# A nanobody against a Jiulongibacter sediminis adhesin

The surface this nanobody covers is a stretch of β-strands bordered by a helix and loops, with hydrophobic side chains in the middle and charged ones around the rim. It belongs to an adhesin from Jiulongibacter sediminis, and the sequence here may be a single domain of that protein. Every structure and binding effect below is a computer prediction, with nothing measured.

Target: MVSFTETAKKKILEALSQPGISESYALRLGLSGGACAGKYIIGFDQKAADDDKYFIDGIPVIIAKKHLMYLMGKKVDYKTENNESFFGIE

Starting nanobody: QVQLQESGGGLVQAGGSLRLTCALSERLRFAYVHGWFRQPPGKEREFVASLNMFDGSTHYTDSVKGRFTISRDNAENTLYLQMNSLKTEDTAVYYCAASRSVSPRSPEDYDYWGQGTQVTVSS

Residues are numbered sequentially along each chain, without an antibody numbering scheme. At the start, the binder's CDR1 lies against target Y25, F44 and F87, CDR2 reaches the helix at K11 and A15, and CDR3 runs along the strand at Y40 to I42. All substitutions are in the binder. Each trial is compared with the working design, the best one so far.

## Trial 1: F30Y+D109N

As I read the prediction, F30Y+D109N is a loss for binding. In CDR1, F30 packs against target G20, I21, Y25 and F44. Tyrosine keeps most of this but trades the G20 packing for a backbone hydrogen bond. In CDR3, N109 reduces a salt bridge with target K39 to a neutral hydrogen bond, which may be part of the cost. The pair is dropped.

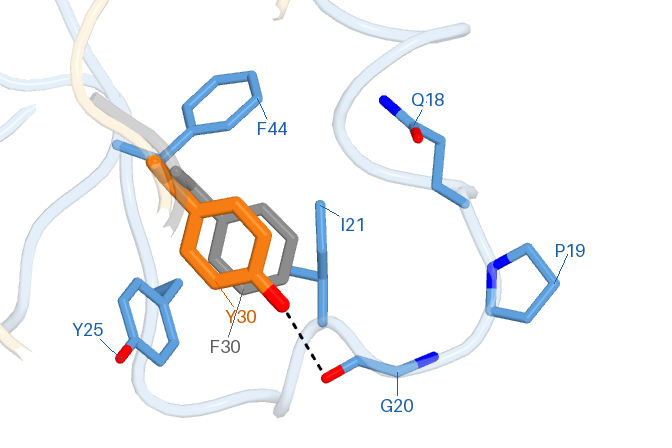
F30Y near target G20, I21, Y25 and F44, with the old side chain gray, the new one orange and target residues blue. Only one of the repeated predictions is pictured each time, with dashes for its possible hydrogen bonds; the discussion ignores those that don't recur across predictions.

## Trial 2: M53V+F54Y

Consider M53V+F54Y, which is predicted to hurt binding badly. In CDR2, the M53 backbone hydrogen-bonds to target Q18, and F54 sits among target A15, L27, G43, F44 and F87. A hydroxyl may be hard to bury in that hydrophobic pocket, but the variant cannot be placed reliably, so this is a guess. Neither substitution is kept.

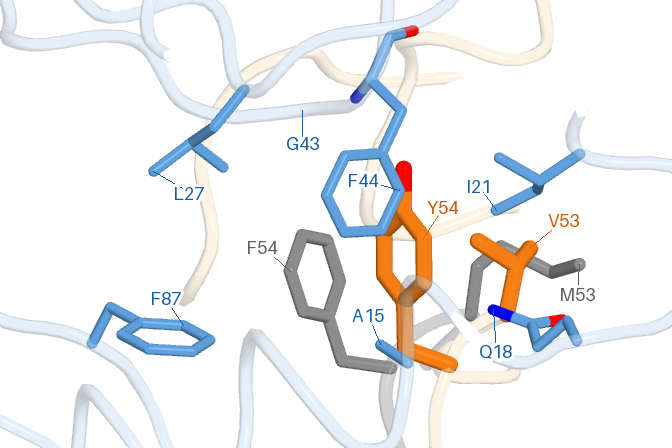
F54Y and M53V laid onto the earlier design's pose, near target A15, Q18, L27, F44 and F87.

## Trial 3: V33I+S101I+S103N

The binder is changed by V33I+S101I+S103N, and predicted binding improves. The CDR3 serines only graze the target, whereas I101 packs against target C36 and K39, and N103 against F86. The longer side chains probably fill unused space. Position 33 in CDR1 has no persistent contact before or after, while binder N52 gains a hydrogen bond to target Y78. All three enter the working design.

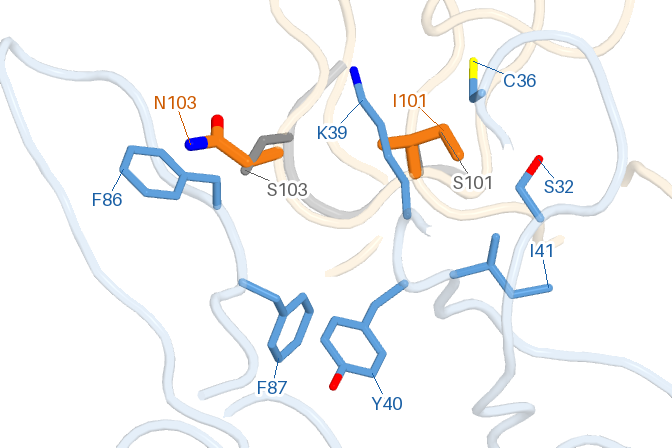
S101I and S103N beside target C36, K39 and F86.

## Trial 4: P107A+D111R

When introduced into CDR3, P107A+D111R improves modelled binding. Position 107 stays clear of the target, and position 111 only brushes target S32 with either charge. The gain may be indirect: binder R100 now packs on target I42, hydrogen-bonds to the F44 backbone and no longer sits close to the like-charged R28. Both are carried forward.

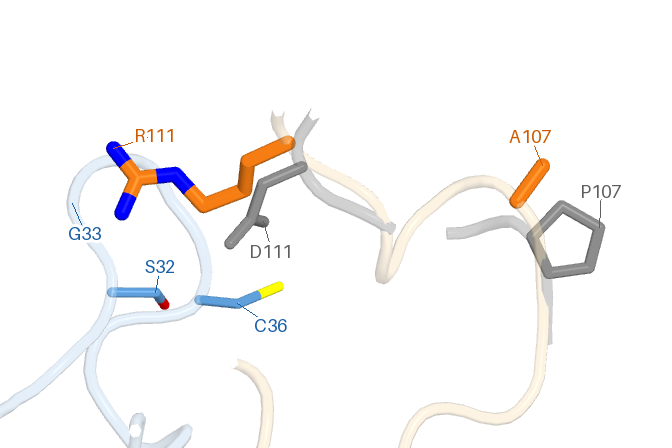
D111R and P107A, with target S32, G33 and C36.

## Trial 5: A31L+Y32K

On this prediction, A31L+Y32K would make binding much weaker. In CDR1, A31 lies just against target G43 and F44, while Y32 packs on I42 and F87 and hydrogen-bonds to the F87 backbone. Leucine may crowd the strand, and lysine would bring a charge to a hydrophobic patch. No dependable pose emerges to confirm either idea, and the pair is discarded.

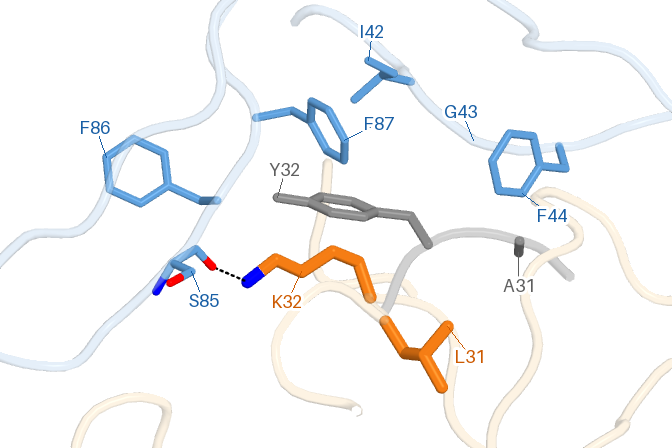
Y32K and A31L near target I42, G43, F44 and F87.

## Trial 6: S99T+R111T

As I read the prediction, S99T+R111T is a gain for binding. Neither CDR3 threonine holds a contact with the target, and the faint touch of R111 on target S32 disappears. Elsewhere, binder I33 and P104 now pack on target F86, and R100 on G43, though R27 stops packing on D45. The β-branched side chains may steady the loop. Both join the working design.

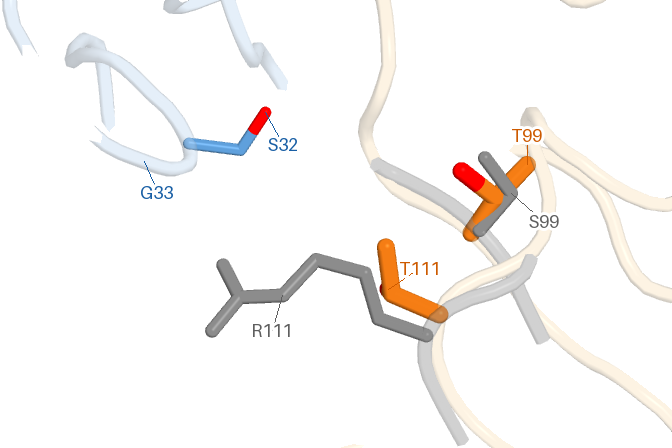
R111T and S99T, with target S32 and G33.

## Trial 7: R27S+A31N

Consider R27S+A31N in CDR1, which is predicted to hurt binding. Serine removes the salt bridge from R27 to target D45, along with an unfavorable approach to R28. A31, which by now shares a backbone hydrogen bond with target F44, loses it as asparagine. Relieving the repulsion apparently does not make up for these losses. The working design stands.

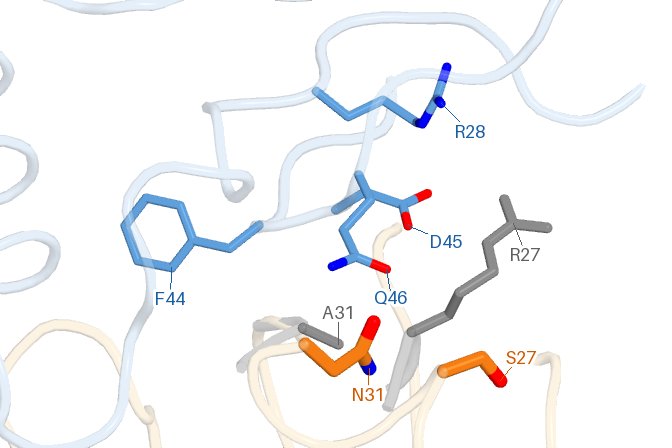
R27S and A31N near target R28, F44 and D45.

## Trial 8: N52S+V102P

The binder is changed by N52S+V102P, and predicted binding falls sharply. N52 in CDR2 hydrogen-bonds to target Y78 and the S85 backbone, and the shorter serine holds neither. V102 in CDR3 packs on target Y40, I41, I42, F87 and I89 and pairs with the Y40 backbone. Proline has no amide hydrogen for strand pairing and only skims I41 and D45 as the whole pose moves. Both are rejected.

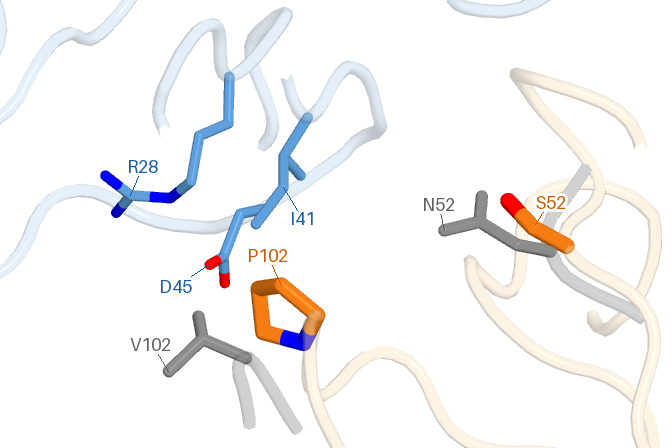
V102P and N52S, with the old binder laid onto the new pose near target R28, I41 and D45.

## Trial 9: E26D+F30L

When introduced into CDR1, E26D+F30L impairs modelled binding. The shorter aspartate keeps the backbone hydrogen bond to target Y25 but loses the side-chain one. Leucine still covers target I21 and F44, yet misses G20 and Y25. Both substitutions thus loosen the hold on Y25, a plausible cause, and neither is kept.

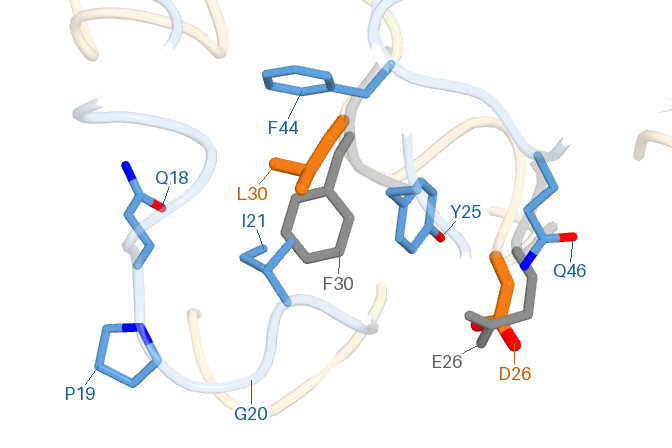
F30L and E26D beside target G20, I21, Y25 and F44.

## Trial 10: Y32L+F54I

On this prediction, Y32L+F54I would make binding far weaker. L32 retains target I42 but gives up both packing and hydrogen bonding with F87. I54 keeps target A15, F44 and F87 while losing K11, I12, L27 and G43. Hydrophobicity alone seems insufficient where aromatic rings spanned the surface. The pair is dropped.

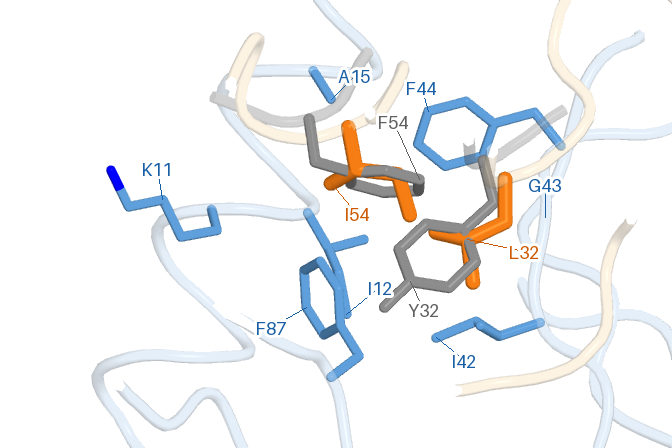
F54I and Y32L among target K11, I12, A15, I42, F44 and F87.

## Trial 11: R27F+M53S

As I read the prediction, R27F+M53S is a large loss for binding. Phenylalanine cannot form the salt bridge to target D45, and S53 lacks the backbone hydrogen bond that M53 made to Q18. The binder shifts, losing backbone bonds to target Y25 and F44 too. As in trial 7, the missing positive charge may contribute. The working design is unchanged.

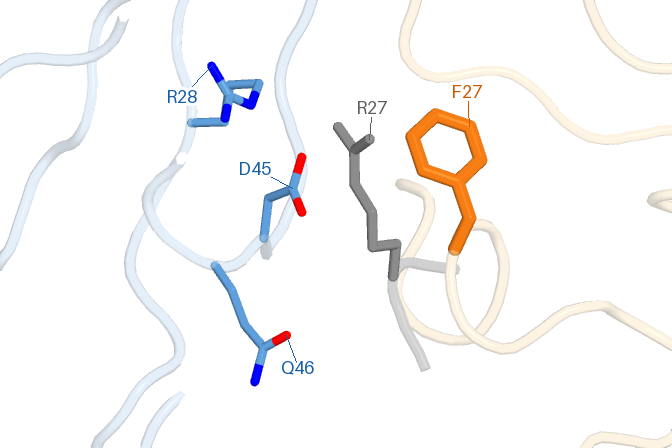
R27F near target R28, D45 and Q46.

## Trial 12: P104T+R105H

Consider P104T+R105H in CDR3, which is predicted to hurt binding. Threonine gives up the proline's packing on target F86. Histidine, shorter and mostly neutral, loses the salt bridge that R105 makes with target E81 and only brushes E84. Binder I33 also leaves F86, suggesting that this side of the interface loosens. Neither is carried forward.

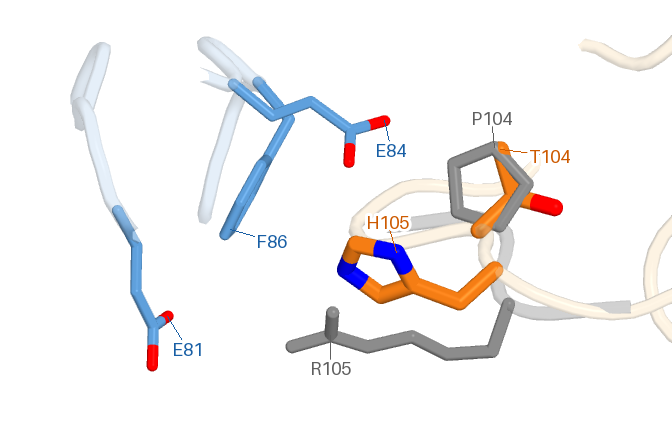
R105H and P104T beside target E81, E84 and F86.

## Trial 13: Y32S+V102I

The binder is changed by Y32S+V102I, and predicted binding drops steeply. S32 touches target I42 and hydrogen-bonds to its backbone, but no longer reaches F87. I102 preserves the Y40 pairing and most of the valine's packing, exchanging target I41 for G88. The missing tyrosine looks the likelier cause, though the trial does not separate the two. Both are discarded.

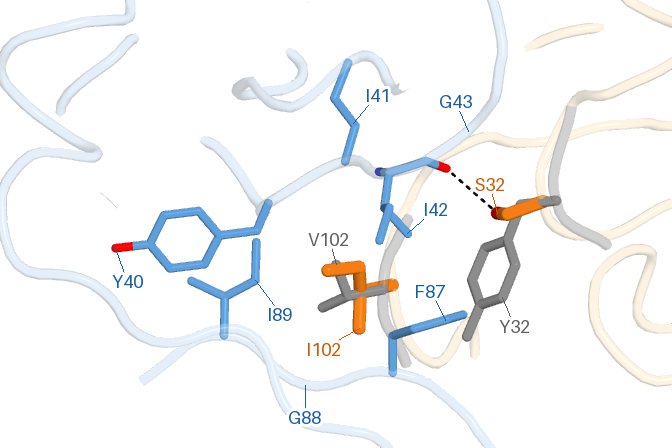
V102I and Y32S near target Y40, I41, I42, F87 and I89.

## Trial 14: R29V+R100K

When introduced into this binder, R29V+R100K severely impairs modelled binding. Position 29 in CDR1 makes only glancing contact either way. K100 in CDR3 keeps the salt bridge to target D45 and the backbone pairing with I42, but packs only on I41, loses the hydrogen bond to F44 and lies near the positive R28. Arginine's broad guanidinium group probably offers more than charge here. The pair is rejected.

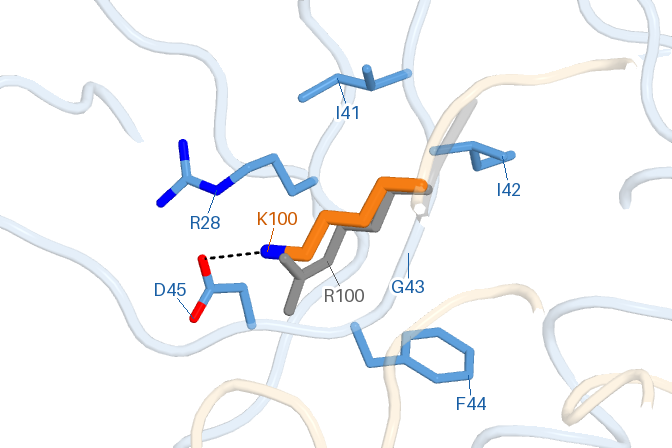
R100K among target R28, I41, I42, F44 and D45.

## Trial 15: Y32M+I101V

On this prediction, Y32M+I101V would make binding much weaker. V101 still packs on target K39, as isoleucine does. M32 holds target I42 but, like leucine and serine before it, loses F87. That recurring loss points toward the tyrosine, although it is never replaced alone. The working design stays.

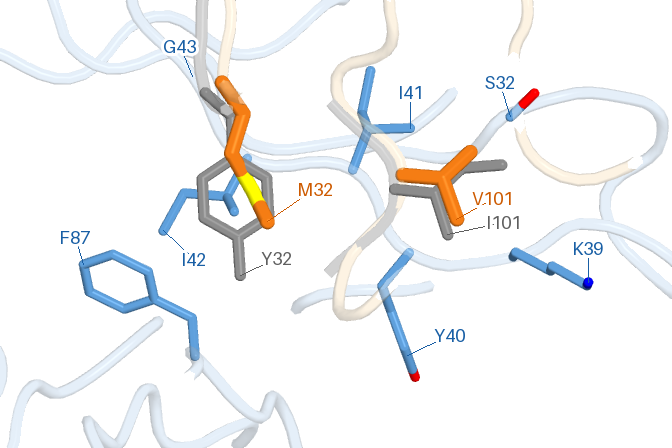
I101V and Y32M near target K39, I42 and F87.

## Trial 16: F30W+P104G+R105E

As I read the prediction, F30W+P104G+R105E is a heavy loss for binding. Tryptophan keeps the contacts of F30 and adds target Q18. In CDR3, however, glycine abandons target F86 and may make the loop floppier, while glutamate loses the salt bridge and carries the same charge as target E81. These changes could mask any benefit from the larger ring. None is kept.

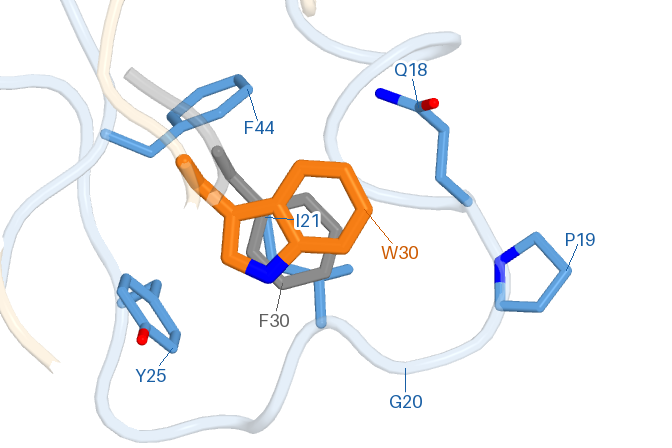
F30W beside target Q18, G20, I21, Y25 and F44.

## Trial 17: F30T+N103F

Consider F30T+N103F, which is predicted to hurt binding. Threonine adds a hydrogen bond to the target F44 backbone but leaves G20 and I21 uncovered. F103 packs on target F86 as asparagine does, finding no new partner. Reduced packing in CDR1, with lost backbone bonds from binder E26 and A31, may explain the result. The pair is dropped.

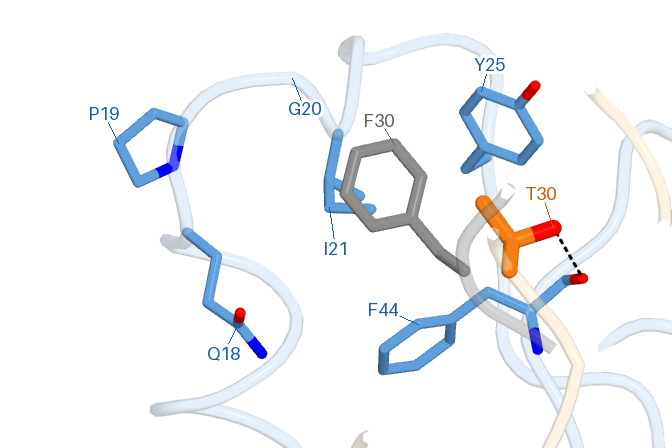
F30T beside target G20, I21, Y25 and F44.

## The final design

The best design comes from trial 6 and differs from the start by V33I+S99T+S101I+S103N+P107A+D111T. Its predicted binding is far better than the starting design's, and its interface is modelled with confidence.

Final nanobody: QVQLQESGGGLVQAGGSLRLTCALSERLRFAYIHGWFRQPPGKEREFVASLNMFDGSTHYTDSVKGRFTISRDNAENTLYLQMNSLKTEDTAVYYCAATRIVNPRSAEDYTYWGQGTQVTVSS

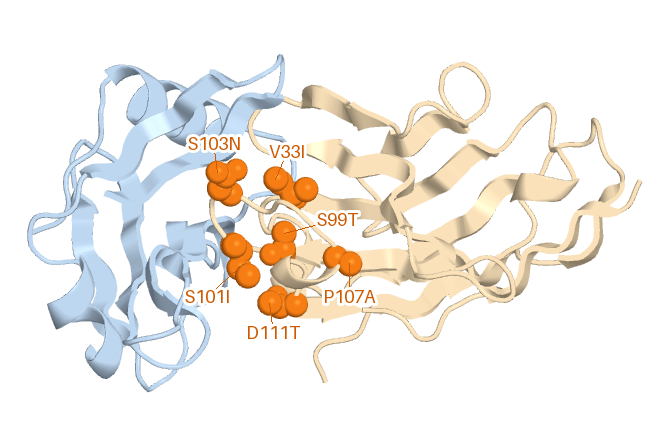
The whole final complex, with the target pale blue, the binder pale orange and side chains that differ from the start as orange spheres.

## What this target wants from a binder

Substitutions always came in groups, so preferences at single positions are inferences. The predictions favor an aromatic core: binder F54 between the target's helix and strands, Y32 on target I42 and F87, and F30 across G20, I21, Y25 and F44. They also favor backbone hydrogen bonds from binder positions 30, 31, 100 and 102 to the target strand running from Y40 to F44, with a small side chain at 31 and a branched hydrophobic one at 102.

At the rim, the favored design matches binder R27 and R100 to target D45, R105 to E81 and D109 to K39, while E26 and N52 hydrogen-bond to target Y25 and Y78. The predicted gains come with fuller packing around target K39 and F86, and with CDR3 substitutions that make little direct contact.

The predictions argue against replacing the core rings with non-aromatic residues, putting proline in the paired strand, giving up the salt bridges, or treating lysine as a stand-in for R100.